Nanobody design against toxin RelE1 from Devosia

A tyrosine sat at the center of the site on Devosia toxin RelE1, on a helix that also carried several acidic and small polar side chains and was bordered by a strand and loops. Every statement about binding below was inferred from predicted structures, and nothing was measured.

Target sequence: MPHLAYTDQALRDLQRLRAFLLVKNLRAAARAGETILSYLDALETAPEIGRPLDAKRRELVIPFSNGGYVALYEYLPLENLIVVQSIRHQNEISGG

Starting nanobody: QVQLVESGGGLVQAGGSLRLSCAASGFSISSAWSHWYRQAPGKEREWVAAIHWIGGITHYADSVKGRFTISRDNAKNTVYLQMNSLKPEDTAVYYCNVNQYEGGIRIGDYWGQGTQVTVSA

Folding the sequences together gives this model.
Amino acid sequence: MPHLAYTDQALRDLQRLRAFLLVKNLRAAARAGETILSYLDALETAPEIGRPLDAKRRELVIPFSNGGYVALYEYLPLENLIVVQSIRHQNEISGG
Amino acid sequence: QVQLVESGGGLVQAGGSLRLSCAASGFSISSAWSHWYRQAPGKEREWVAAIHWIGGITHYADSVKGRFTISRDNAKNTVYLQMNSLKPEDTAVYYCNVNQYEGGIRIGDYWGQGTQVTVSA
Repeated sequence: MPHLAYTDQALRDLQRLRAFLLVKNLRAAARAGETILSYLDALETAPEIGRPLDAKRRELVIPFSNGGYVALYEYLPLENLIVVQSIRHQNEISGG
Repeated sequence: QVQLVESGGGLVQAGGSLRLSCAASGFSISSAWSHWYRQAPGKEREWVAAIHWIGGITHYADSVKGRFTISRDNAKNTVYLQMNSLKPEDTAVYYCNVNQYEGGIRIGDYWGQGTQVTVSA
């Protein structure tokens, strides 16, 4: 079972997303956090759950409420490793 | 006390269909990631499909997309795998795996005994 690791960017993304949600709705922030964590944890069990983006990277869509989150990750089977590179709210990238 | 029991396997001709069931007891699947895996003779176990407890969102391995459908019935505490357009390459022992969560943290990892699916040419 591969190990799940996070880049510094991914950790900053998690903190930013948590902070954004707490401003809007405390209950929704808790539920979103649990959902995100359960999806990221599933990568250890099923590394191919995300859709392929290119030769090495995959994109994990994490549905939540009327939107969701997208995690970019790399599965490195020879190193028995999964690296979460970034996490964004689905609407963040469309606004740039 | 936790138990997963798979059923519905058997022998089927290529192009045919089977529906696998995974009945859970001792915990509720309503807060669990549920998965199907399969293992062909002499090969490593491979992931087939997953369903998350929120919204019933499903995911599939590329080799089965469009042919297999994972589903669940919370009232019966049962996970299903509908397998259509079966190919000889789908021949394997199919395993149910359920990961139980609390507060986003995995607290259980349960496996069934498996059910044999054999697809003849």

Numbering is sequential along each chain, not by an antibody scheme. At the start, the nanobody's W33 and H52 met that tyrosine, target Y39, while its CDR3 faced target D41 and E44. Each step made replacements in the parent, the best nanobody so far, and was compared with it.

Step 1. H52P replaced a CDR2 histidine that hydrogen-bonded to target S38 and lay against Y39. Predicted binding was essentially unchanged, and the parent was kept. Proline still touched Y39, but the bond to S38 was gone, as was one from nanobody W33 to the S38 backbone. Neither bond seemed indispensable in this setting.

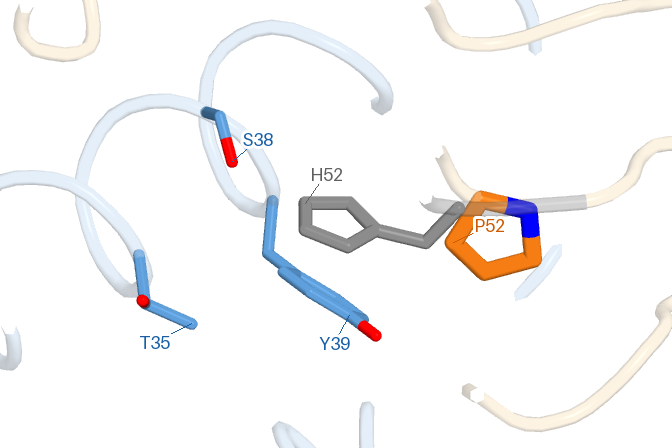
H52P near target T35, S38 and Y39, with the old side chain in gray, the new one in orange and target residues in blue. Here and below, any dashes link polar atoms that lie close in one sampled model; the description keeps to bonds found in a majority of the models.

Step 2. R106Y replaced the CDR3 arginine that rested against target D41, formed salt bridges with D41 and E44, and hydrogen-bonded to T45. The variant was predicted to bind far worse. It could not be placed reliably on the target, plausibly because a neutral ring cannot pair with two carboxylates as arginine does.

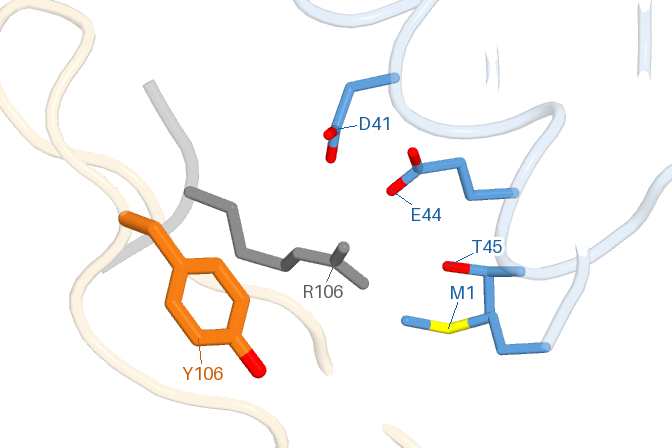
R106Y laid onto the earlier design's pose, beside target M1, D41, E44 and T45.

Step 3. R106G removed the same side chain, which linked target D41, E44 and T45. This came out far behind in the prediction, again with an uncertain binding position. Since both a large and a minimal residue fared badly, lost charge and reach seemed likelier causes than crowding.

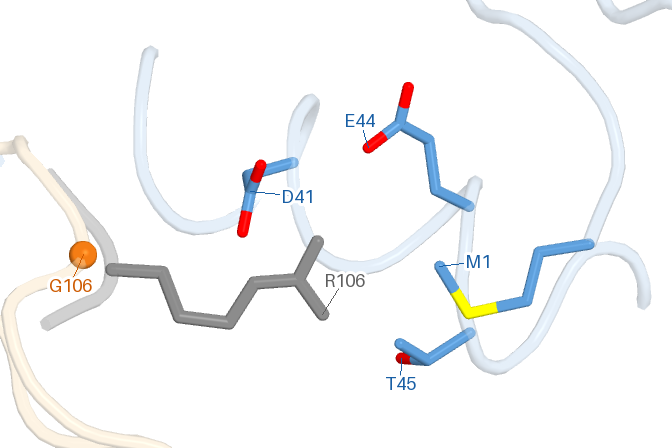
R106G beside target M1, D41, E44 and T45.

Step 4. G104L added a hydrophobic side chain where a CDR3 glycine only grazed target E34, L37 and S38. Predicted binding was weaker. Leucine settled against E34 and L37, and nanobody H59 gained contact and a hydrogen bond with target Y39. However, nanobody Y101 left target S38 and R106 lost its bond to target T45, suggesting that the bulk displaced the loop.

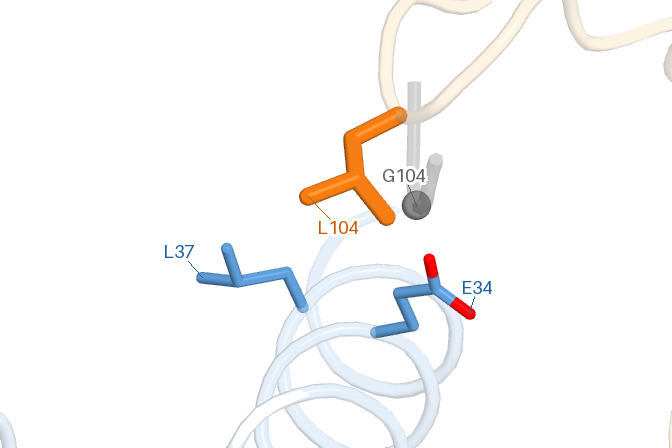
G104L beside target E34 and L37.

Step 5. G103Q replaced the neighboring glycine, which had marginal contact with target E34. It ranked level with the parent, which was retained. Glutamine lay against E34 without forming a hydrogen bond, so there was apparently room here but little to gain from filling it this way.

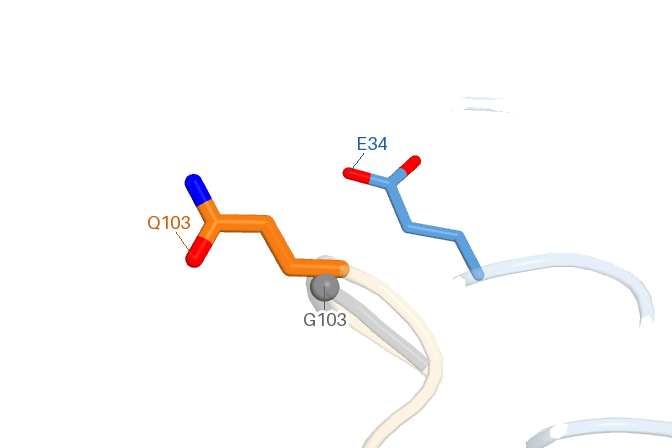
G103Q beside target E34.

Step 6. N99L/Y101F made two CDR3 positions nonpolar. N99 had brushed target T45, while Y101 lay against target S38 and D41 and hydrogen-bonded to D41. The pair was expected to reduce affinity, and no dependable pose emerged. Losing the tyrosine's hydroxyl may have mattered, but the two effects could not be separated.

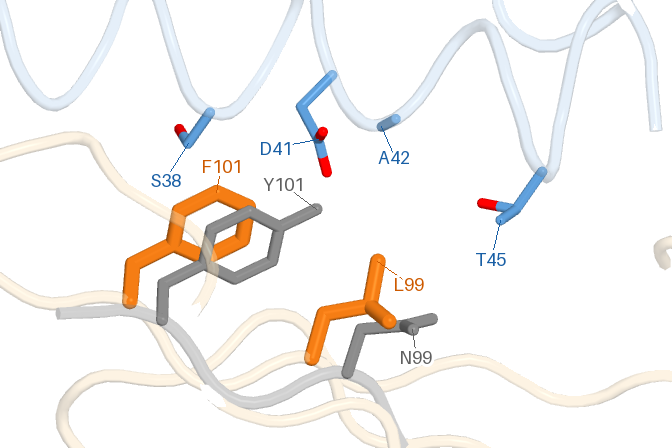
N99L/Y101F near target S38, D41, A42 and T45.

Step 7. Y101S exchanged the tyrosine touching target S38 and D41 for a much shorter residue that also has a hydroxyl. The design ranked lower. Serine made no consistent contact, and nanobody R106 lost its bond to target T45. The ring probably served both to cover the helix and to carry the hydroxyl out to D41.

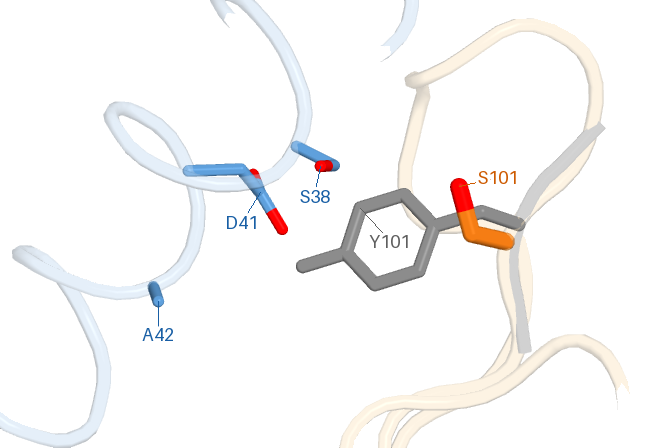
Y101S near target S38, D41 and A42.

Step 8. I54E put an acid in CDR2, where isoleucine had scarcely reached target T35. Predicted binding was stronger, and this design became the parent. Glutamate hydrogen-bonded to T35, likely giving the threonine's hydroxyl a partner that isoleucine could not provide. The nearby positive charge of target R31 may also have suited it.

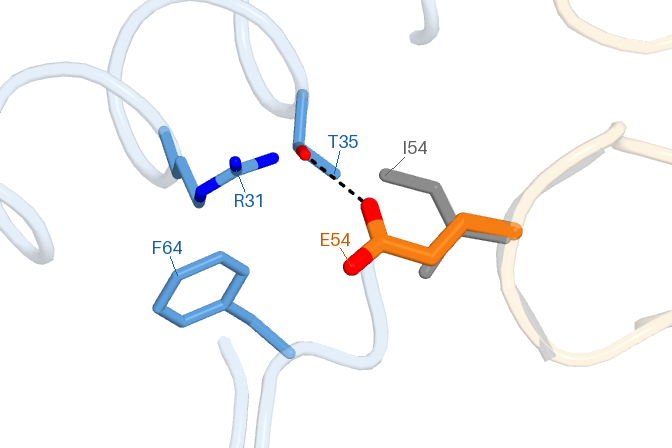
I54E near target R31, T35 and F64.

Step 9. G103P/G104D replaced both CDR3 glycines, the first skimming target E34 and the second E34, L37 and S38. The result ranked far lower and had no trustworthy pose. Proline could have constrained the loop, and aspartate could have repelled E34, but neither was tried alone.

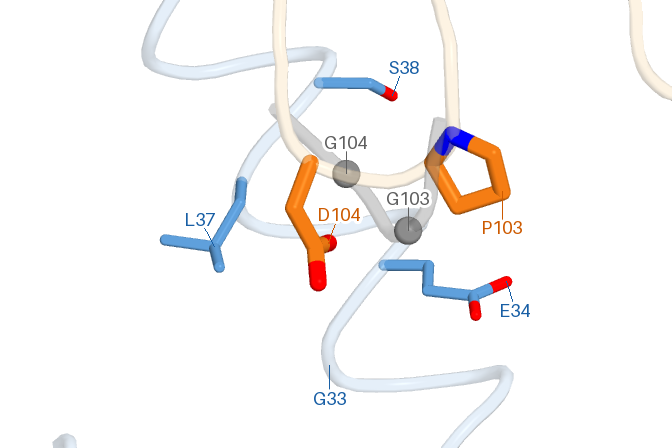
G103P/G104D near target G33, E34, L37 and S38.

Step 10. G104V placed a small branched side chain at the glycine facing target E34, L37 and S38. It was predicted to bind worse. Valine touched E34 and L37, but nanobody H35, Y101 and R106 lost close contact with target T45, S38 and D41, respectively. As with leucine, a local gain seemed to cost the fit elsewhere.

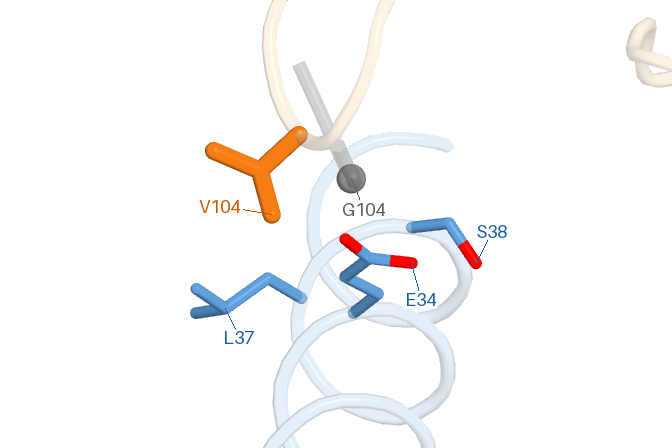
G104V beside target E34, L37 and S38.

Step 11. R106G, now in the parent carrying E54, again removed the arginine bridging target D41 and E44. It came out behind in the prediction, though by less than before. Glycine had no stable contact, and nanobody H35 left target T45. Nanobody Y37 gained a hydrogen bond to target T45, and H52 and W53 reached target T35 and E34, but these apparently could not replace the salt bridges.

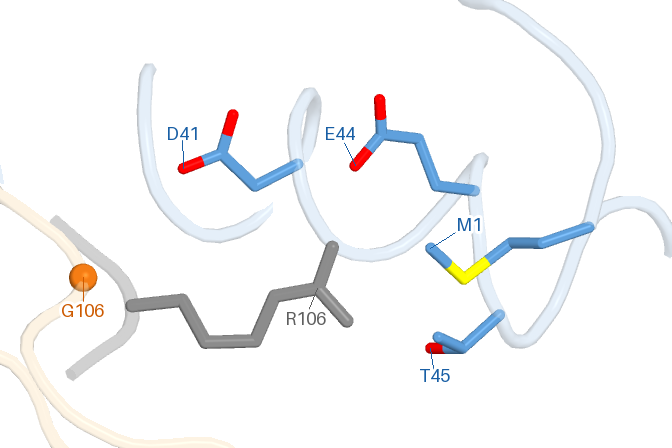
R106G in the E54 background, beside target M1, D41, E44 and T45.

Step 12. R106P substituted a rigid, uncharged residue for the arginine paired with target D41 and E44. The replacement was expected to reduce affinity. Proline only grazed D41, and nanobody H35 again left target T45. Nanobody Y37 gained a bond to T45 and E54 settled against target T35 and F64, yet the unpartnered acids probably counted for more.

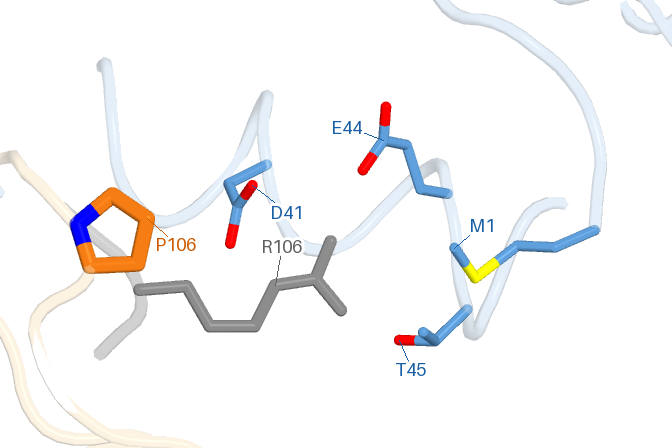
R106P beside target M1, D41, E44 and T45.

Step 13. H52N put a smaller polar residue in place of the histidine that bonded to target S38 and touched Y39. Predicted binding was much weaker. Asparagine hydrogen-bonded to Y39 instead, and nanobody W33 lost its bond to the S38 backbone. Proline had given up the same S38 bonds at no evident cost in the earlier parent, so those losses alone did not explain the drop.

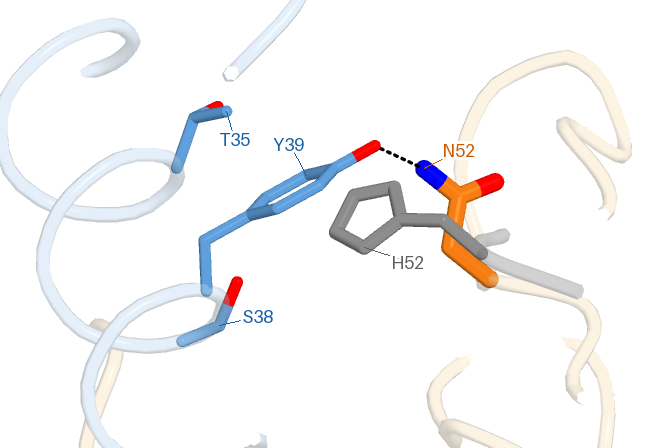
H52N near target T35, S38 and Y39.

Step 14. H35S/R106H changed a CDR1 histidine lying against target T45 and the arginine that bridged target D41 and E44. The pair ranked lower. Serine made no lasting contact, and the new histidine hardly reached D41. Nanobody Y37 traded its bond to the T45 backbone for one to the side chain, while H52 and W53 picked up target T35 and E34. A shorter, mostly neutral residue at 106 was a plausible cause, though H35S may have contributed.

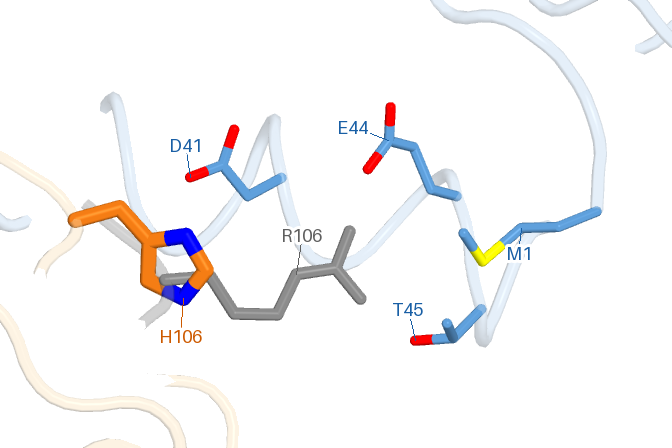
R106H beside target M1, D41, E44 and T45.

Step 15. I57A/N99Q shortened a CDR2 residue resting on target P63 and lengthened the CDR3 residue that brushed target T45. The pair was expected to enhance affinity greatly and became the parent. Alanine kept the P63 contact, while glutamine still only skimmed T45. Nanobody H52 gained target T35, and E54 gained close contact with T35 and F64, although H35 left T45 and R106 lost its bond to it. CDR2 may have seated more closely, but neither replacement could be credited alone.

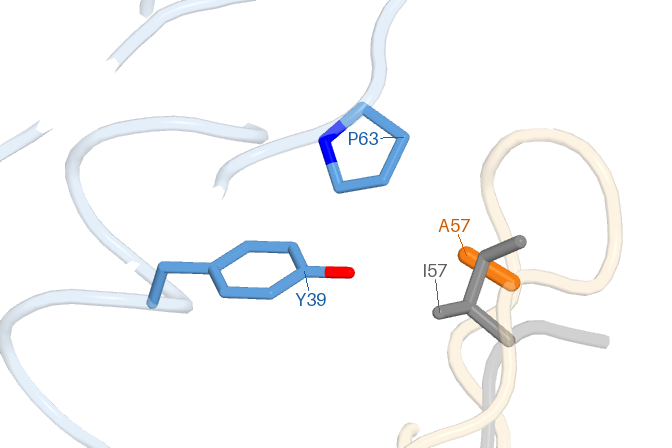
I57A near target Y39 and P63.

Step 16. W33F reduced the CDR1 ring that covered target S38, Y39, A42 and I49. It was predicted to bind better and was carried forward. Phenylalanine kept all but I49, while nanobody H59 reached target P63 and Y101 gained a hydrogen bond to the backbone of target S38. The smaller ring perhaps let its neighbors approach the target more closely.

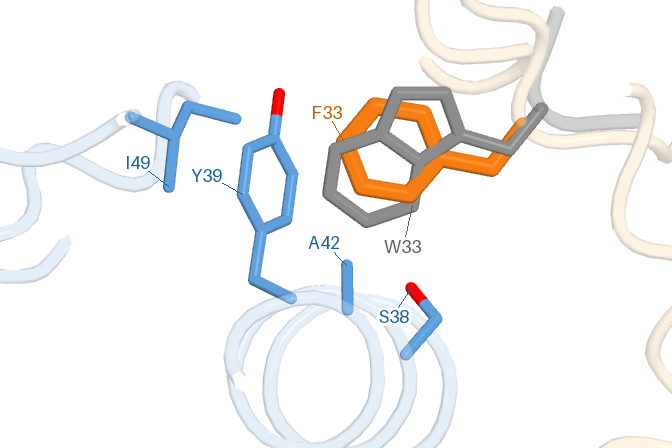
W33F near target S38, Y39, A42 and I49.

Step 17. F33I/H52F replaced the ring on target S38, Y39 and A42, along with the histidine that touched target T35 and Y39 and bonded to S38. The design came out far behind in the prediction. Isoleucine only grazed S38 and A42, while the new phenylalanine lay against Y39, A42 and I49. Nanobody W53 gained target Y39 and Q99 gained target T45, but E54 lost T35, F64 and the salt bridge it had by then formed with target R31. The pair seemed to pull CDR2 away from that patch, with each replacement's share unknown.

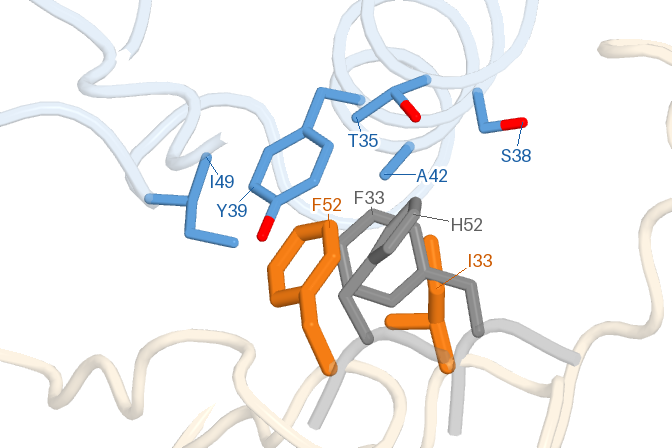
F33I/H52F near target T35, S38, Y39, A42 and I49.

Step 18. E54P removed the glutamate that paired with target R31 and rested against T35 and F64. Predicted binding was weaker. Proline held no consistent contact, which, together with the earlier isoleucine, suggested that this position needed a polar side chain with reach.

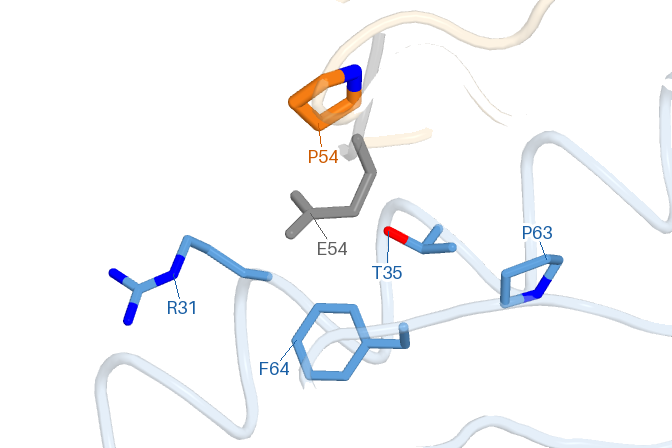
E54P near target R31, T35, P63 and F64.

The best design overall came from step 16 and carried W33F/I54E/I57A/N99Q. It was predicted to bind far better than the start, with a confidently modelled interface.

Final nanobody: QVQLVESGGGLVQAGGSLRLSCAASGFSISSAFSHWYRQAPGKEREWVAAIHWEGGATHYADSVKGRFTISRDNAKNTVYLQMNSLKPEDTAVYYCNVQQYEGGIRIGDYWGQGTQVTVSA

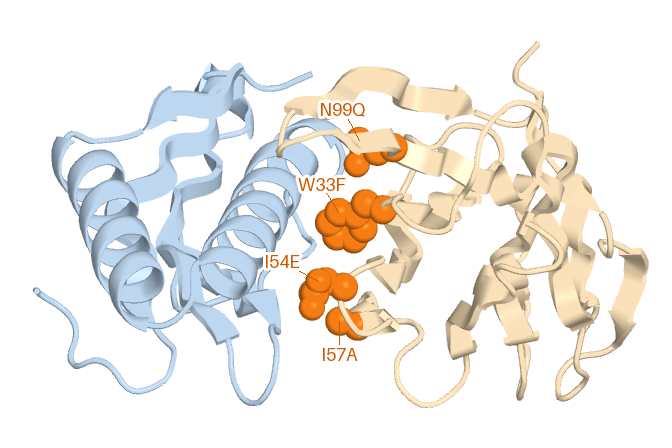
The final complex, with the target in pale blue, the nanobody in pale orange and side chains that differ from the start as orange spheres.

The predictions favored a binder that met the charges at both ends of the site: arginine at 106 for target D41 and E44, and glutamate at 54 for target R31 and T35. Between them, they favored an aromatic ring at 33 over target S38, Y39 and A42, with phenylalanine ahead of tryptophan, and tyrosine at 101 to bond with target D41 and the S38 backbone. Histidine at 52 was retained, though proline matched it in the starting design.

Alanine at 57 beside target P63 and glutamine at 99, which bonded to target T45 in the final model, were supported only as a pair. Nanobody Y37, W47, W53 and H59 completed the interface but were never varied. The predictions argued against neutral residues at 106, serine at 101, asparagine at 52, nonpolar residues at 54 and added bulk at G104, where new contacts with the target came at the expense of existing ones.